User: The target is a Bacteroidota cytokinin riboside 5'-monophosphate phosphoribohydrolase: MKIAIFCSANNNIDKAYFEKTEALGRWLAKRGDDVVCGGCNIGLMECVARAAHEAGAQVVGVVPRMVEREGRSSEYLDVEILCDNLSDRKDLMLAKSDVSIALPGGIGTLDEIFSMAASATIGYHRKPVILYNIAAFWSPLVTFLDYLETQHMIRGDYRRLIQVANTLEELDCCLSRIGR

The starting design is a 94-residue minibinder: MSERERELREDLERLMEFIFDDLPEILRESRARTVYFDDGSEVIGELDPETRKALGFVFISPHGNEYYVRLKSARYGDIPVDPNKVYEAKVRRR

Predicted structure:
Amino acid sequence: MKIAIFCSANNNIDKAYFEKTEALGRWLAKRGDDVVCGGCNIGLMECVARAAHEAGAQVVGVVPRMVEREGRSSEYLDVEILCDNLSDRKDLMLAKSDVSIALPGGIGTLDEIFSMAASATIGYHRKPVILYNIAAFWSPLVTFLDYLETQHMIRGDYRRLIQVANTLEELDCCLSRIGR
Amino acid sequence: MSERERELREDLERLMEFIFDDLPEILRESRARTVYFDDGSEVIGELDPETRKALGFVFISPHGNEYYVRLKSARYGDIPVDPNKVYEAKVRRR
């Protein structure tokens, strides 16, 4: 499968996020999956690219030209697609990925999660986003989405679009359903 | 959806198909200069003008838009990447 990864590009975060992200990268490679990521050489973005590449996965980075020119592209990319802006970056990561996995991250990661969910709602695709809930990082978001459901602000079951996996075993279950 | 948005989405889907489905086969070939597809897309080798080494490819979509695909590793999966390789023109089908 072709897996888009959304995550933090910040080194100054909890060590447990790096440990679980490294394990995820190796695990995806062992599954025979390929990785599509933002391709920057920092934070969890570098971590997942390195782990997947070293374990034998193909890693495609979608890298803004400015980032590439400044030498901030990951060395663990097999292919680098140069893009001109962040909007193109999201479109490229979406265009051919079978599924997206969100690791711990900030505003940019939330933007990517909800862009995927919104695109699916209006019928551009049927691809879910899976929150890999490392150390319960995403639990507050899930609680807030459940609250929105109780307030009737979400039509239908948002869990068809935004799924949660707390472990690699749960993630494997989520990924196994997408091919059907 | 505007014409530009639809065109961009089509281009990006085709570009990702090129990267994952076509590129491994192109890299295995001993001689290829330019690859043409029956949908009007084409792929041209990109060279560094100063060093003359292969940087990767320029993918030209059926709409004529150019996308730069840089090869960053000495291998693409199990396939060695040779920066001095010259690609012959071929016609390919999707």

Where do they meet?

Model: Binder strand 4 and the following loop pair with the backbone of target D78, E80 and L82. Binder helix 1 covers a hydrophobic patch of target V36, V60, V79, I81 and L92, bordered by charged residues. All structures and binding effects here are computed estimates that await experimental confirmation.

User: What's the binding outcome of the first trial, binder mutation I19→V?

Model: A large predicted improvement, making this the current lead. On helix 1, isoleucine rests on target V79 and I81, whereas valine meets V60 and I81. Binder M16 also reaches target I81, and binder L15 reaches target L92. The helix may settle differently, though that hardly explains so large a gain.

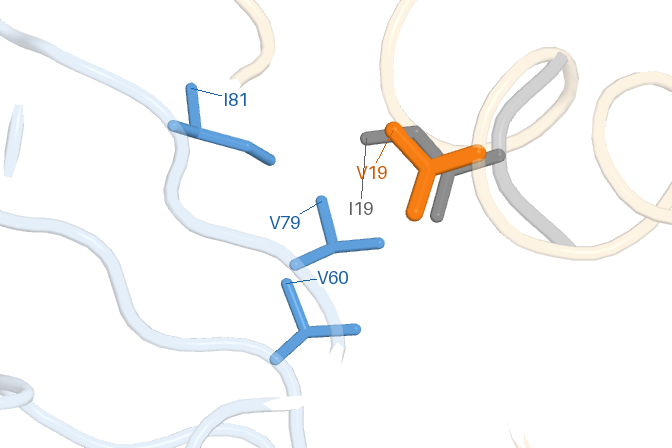
I19→V beside target V60, V79 and I81, with the old side chain gray, the new one orange and target residues blue. Dashes in these pictures mark polar contacts in a single prediction; some don't hold up in repeat predictions, and the text doesn't count them.

User: Does the L12→I variant bind less or more avidly than the current lead?

Model: More avidly, by prediction, so the mutation is kept. Both side chains lie against target D91 and L92, leaving the gain unexplained by the contacts.

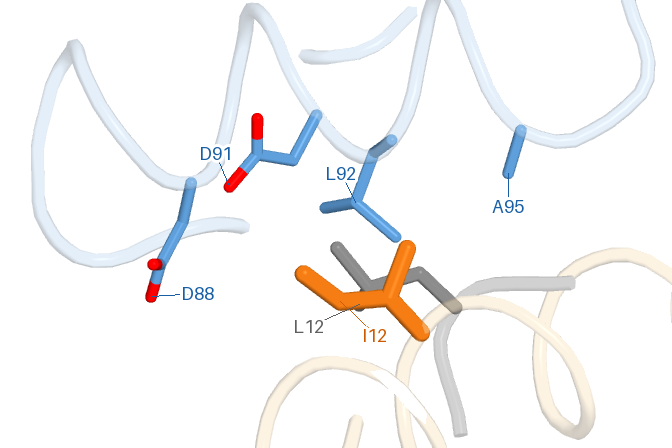
L12→I near target D88, D91, L92 and A95.

User: Could F20→L weaken the interaction?

Model: Yes, it is expected to, so the current lead stands. On helix 1, phenylalanine touches target K2, V36, V60 and K96, and the smaller leucine loses V60. A new salt bridge from binder D21 to target K2 apparently does not compensate in this setting.

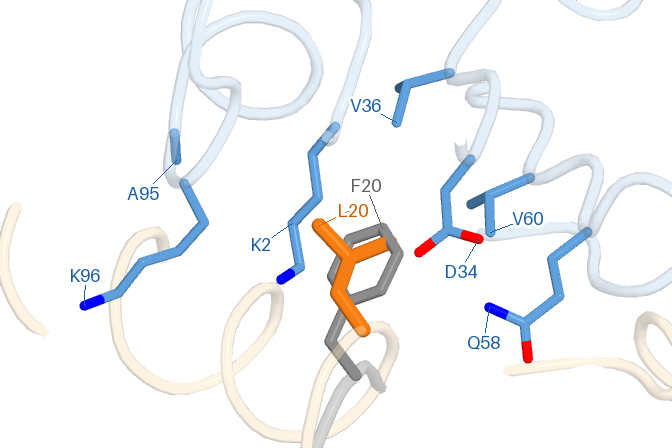
F20→L among target K2, V36, V60 and K96.

User: If the G45→F variant were made, would it lose grip?

Model: No, its modelled grip stays about the same, and the mutation is set aside. Neither residue at this strand 2 position has a lasting target contact. Elsewhere there are trades, such as binder V69 replacing binder V19 against target I81.

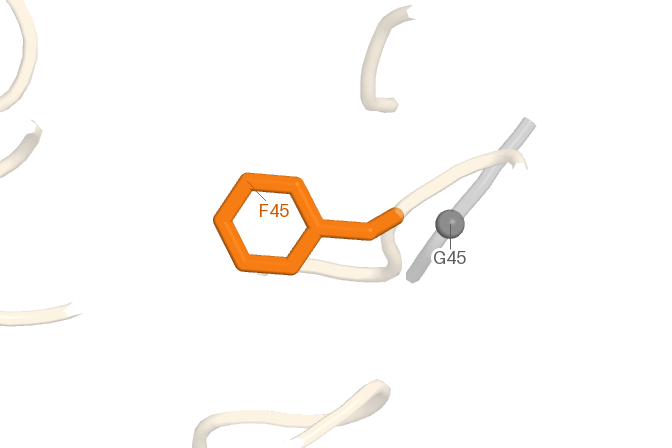
G45→F, with no target residue near enough to draw.

User: What comes of combining R75→Y, Y76→D and G77→H?

Model: A large reduction in predicted binding, so none is kept. In this binder loop, R75 hydrogen-bonds to target H53 and A57 and forms a salt bridge with target D78, while tyrosine only leans on target D78 and V79. Binder positions 76 and 77 let go, giving up hydrogen bonds to target Q58 and D78. Losing this polar network is the likely cost, though the mutations cannot be judged separately.

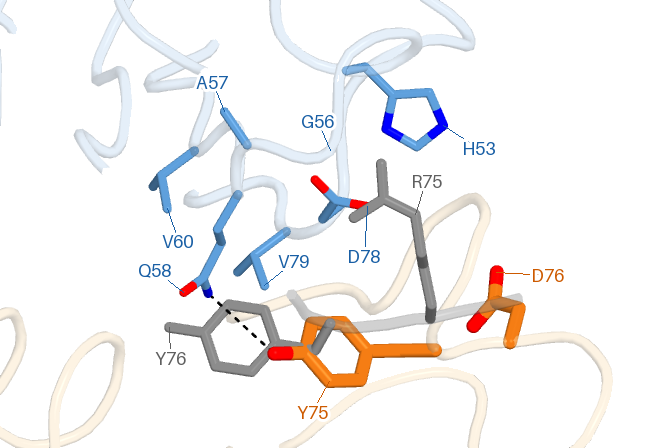
R75→Y and Y76→D near target H53, A57, Q58, D78 and V79.

User: With D21→P, L23→S and Y68→D, is binding less or more avid?

Model: Far less avid, as computed, and the current lead stays. Beforehand, binder D21 pairs with target K96, binder L23 grazes target V79, and binder Y68 lies along target L82. The variant cannot be placed reliably, so its contacts are unknown. Proline may disrupt helix 1, and the other mutations remove hydrophobic surface.

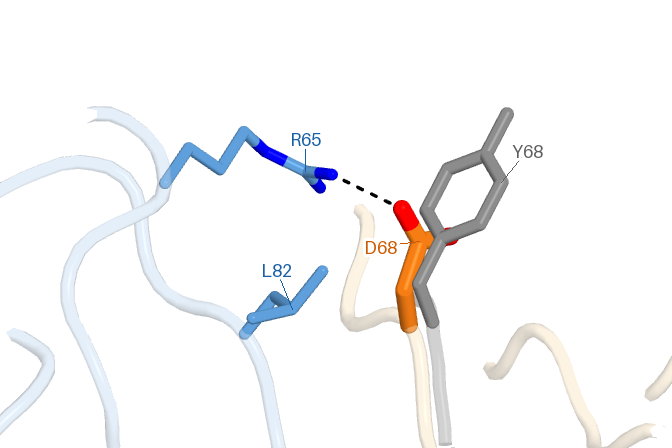
Y68→D beside target R65 and L82.

User: Could D11→E, M16→I and Y68→R weaken the interaction?

Model: Yes, the predicted weakening is large, and all are dropped. On helix 1, M16 reaches target I81, L92, A95 and K96, but isoleucine retains only the last two. Binder R68 preserves strand pairing with target L82 but brings positive charge near target R65. Binder position 11 has no stable contact either way. Lost packing and repulsion could both contribute.

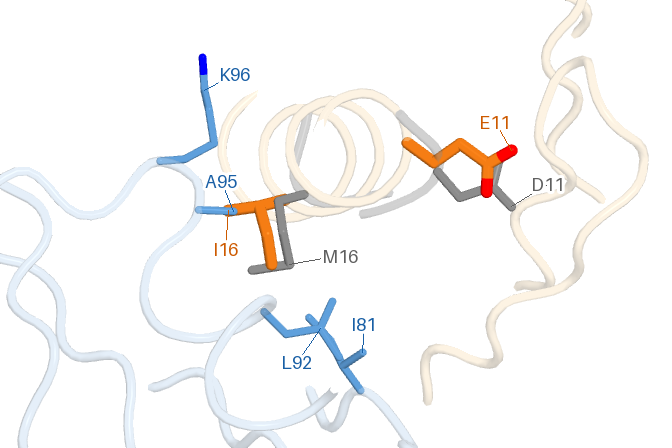
M16→I and D11→E, with target I81, L92, A95 and K96.

User: Would a variant with F20→L, Y36→R and G45→F lose grip?

Model: No, its grip is predicted to tighten, and it becomes the current lead. Binder L20 again loses target V60, and binder strand positions 36 and 45 make no persistent contact before or after. On strand 4, V69 and L71 gain contact with target I81 and V79. Alone, F20→L hurts and G45→F is neutral, so Y36→R or the combination may adjust how the binder sits.

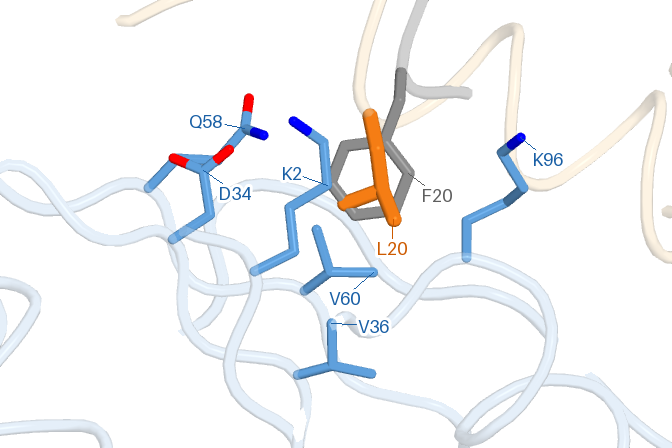
F20→L facing target K2, V36, V60 and K96.

User: What's the binding outcome of V69→K?

Model: A large computed reduction, so valine stays. It sits in strand 4 against target I81, and with lysine no dependable bound arrangement emerges. Burying a charge against that hydrophobic residue is probably too costly.

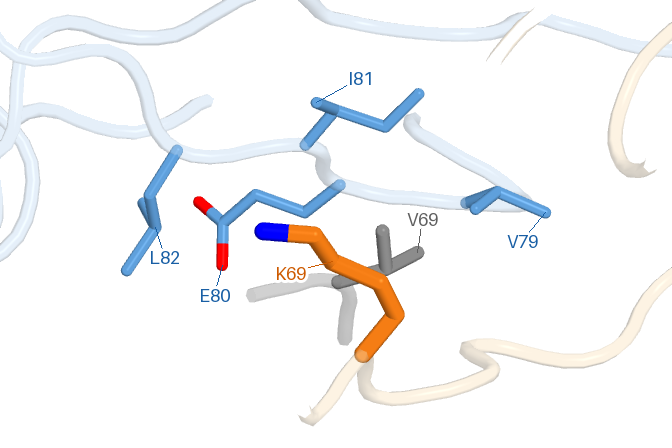
V69→K beside target V79, E80, I81 and L82.

User: Does the variant with I12→K and P24→G bind less or more avidly?

Model: More avidly in the predictions, and both mutations are carried forward. Binder K12 keeps isoleucine's contacts with target D91 and L92 and adds salt bridges to target D88 and D91. Lysine suits this edge, with a hydrocarbon stem for packing and a charged tip for the acids. Binder P24 skims target Q58, while glycine has no regular partner. The salt bridges are a plausible cause, but this trial isolates neither mutation.

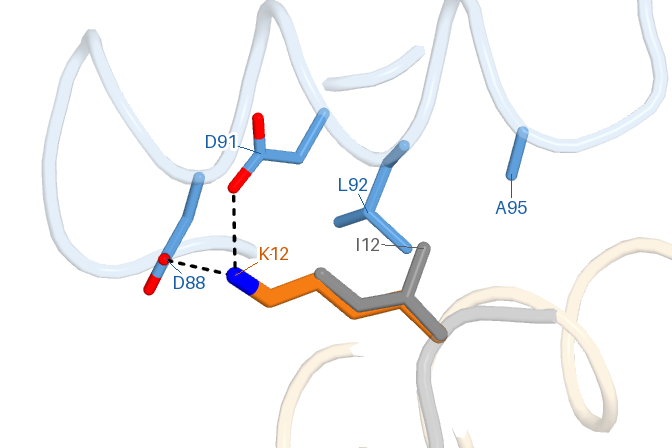
I12→K near target D88, D91, L92 and A95.

User: Could E13→L with V19→I weaken the interaction?

Model: Unlikely; predicted binding stays similar, and neither is adopted. Binder E13 rests on target A95, whereas leucine only brushes A95 and K96. Either residue at binder position 19 now covers target V60, V79 and I81, suggesting that valine's earlier advantage depends on context.

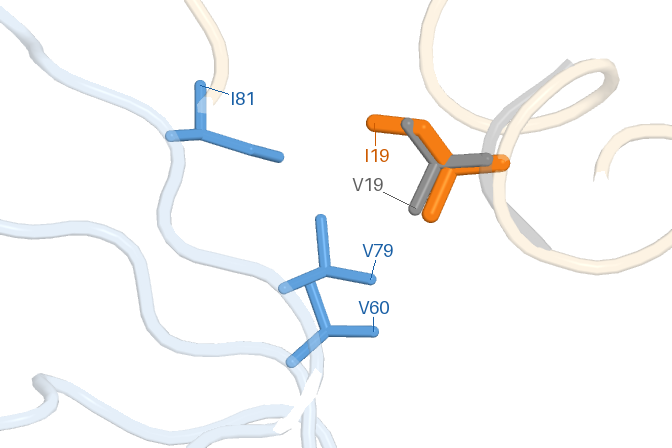
V19→I beside target V60, V79 and I81.

User: If the R70→Q variant were made, would it lose grip?

Model: No, its expected grip is about the same, and arginine remains. On strand 4, glutamine replaces the salt bridge to target E68 with a hydrogen bond and keeps the backbone pairing with target E80. The charge therefore seems dispensable.

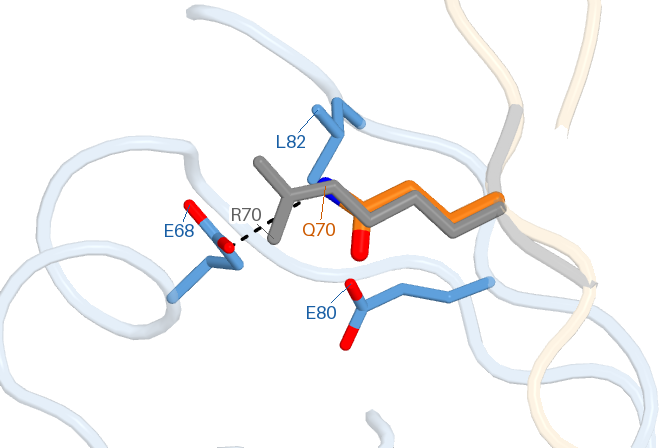
R70→Q near target E68, E80 and L82.

User: What do V19→I, R33→P and V69→I together do to binding?

Model: They are predicted to reduce it, so the current lead holds. Binder position 19 still meets target V60, V79 and I81, and binder position 69 still meets target I81. Binder loop position 33 has no settled contact as either residue. The contacts do not explain the decline.

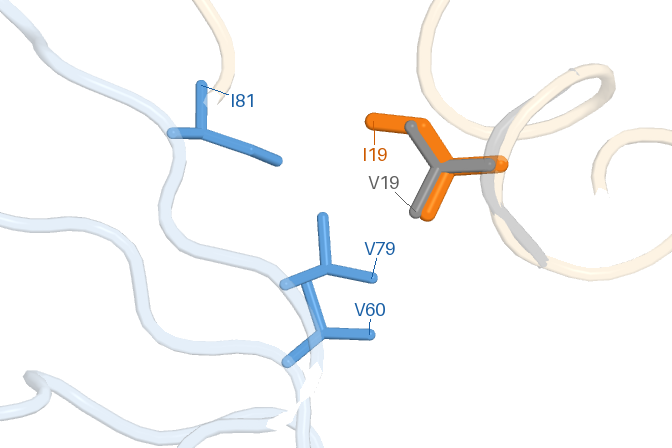
V19→I with target V60, V79 and I81.

User: Does the L71→M variant bind less or more avidly?

Model: About equally, as modelled, and it is not kept. On strand 4, leucine sits against target V79, while methionine only grazes target D78. New contacts, including binder M16 with target V36, may offset that loss.

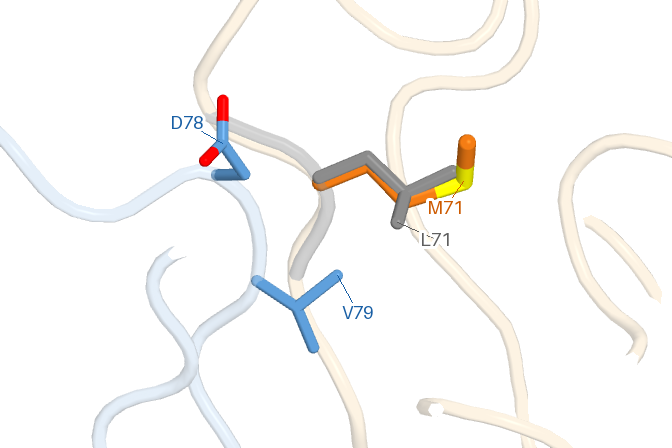
L71→M beside target D78 and V79.

User: Could L20→M weaken the interaction?

Model: Unlikely; computed binding is similar, and leucine stays. Methionine keeps target K2 and V36 but loses K96, a contact that appears to matter little here.

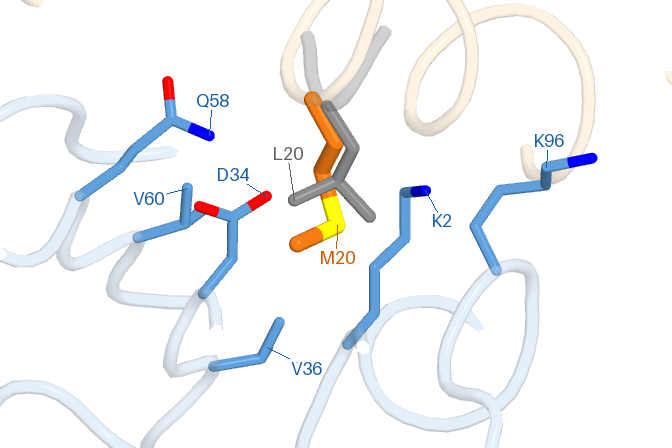
L20→M among target K2, V36, V60 and K96.

User: Would a variant with L20→P, R70→Y and R75→A lose grip?

Model: Yes, its predicted grip loosens greatly, and none is retained. Binder P20 leaves target K2, V36 and K96 and may distort helix 1. Binder A75 loses arginine's hydrogen bonds to target G56 and A57 and its salt bridge to target D78. Binder Y70 keeps the strand pairing but not the salt bridge with target E68. Each mutation's share is unresolved.

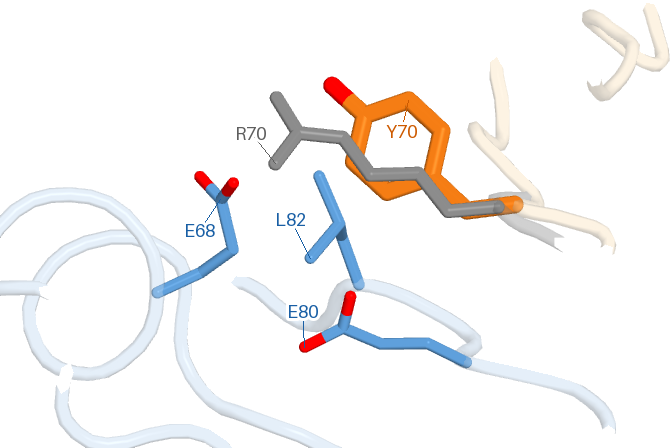
R70→Y near target E68, E80 and L82.

User: Which design is best overall?

Model: The current lead, with L12→K, I19→V, F20→L, P24→G, Y36→R and G45→F, is predicted to bind far better than the start: MSERERELREDKERLMEFVLDDLGEILRESRARTVRFDDGSEVIFELDPETRKALGFVFISPHGNEYYVRLKSARYGDIPVDPNKVYEAKVRRR

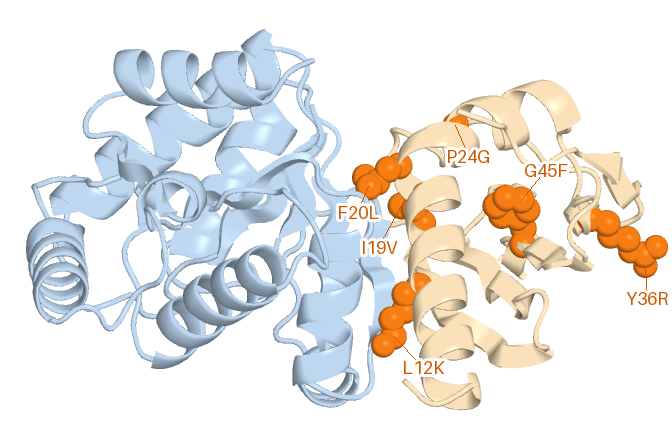
The final complex, with the target pale blue, the binder pale orange and side chains that differ from the start as orange spheres.

User: What does this target want from a binder?

Model: The predictions favor a hydrophobic helix face beside a paired strand. Binder M16, V19 and L20 cover the target's nonpolar patch, with methionine also tolerated at 20, and the best design sets binder K12 against target D88 and D91. Binder Y68, R70 and K72 supply backbone hydrogen bonds, with glutamine serving about as well at 70, while position 69 favors a nonpolar side chain such as valine. Binder R75 and Y76 appear to anchor the loop around target Q58 and D78.

The predictions most directly disfavor lysine at binder position 69. With less certainty, since the mutations come in groups, they also argue against proline at binder 20 or 21, a shorter side chain at 16, a charge at 68, and stripping the loop of its hydrogen bonds.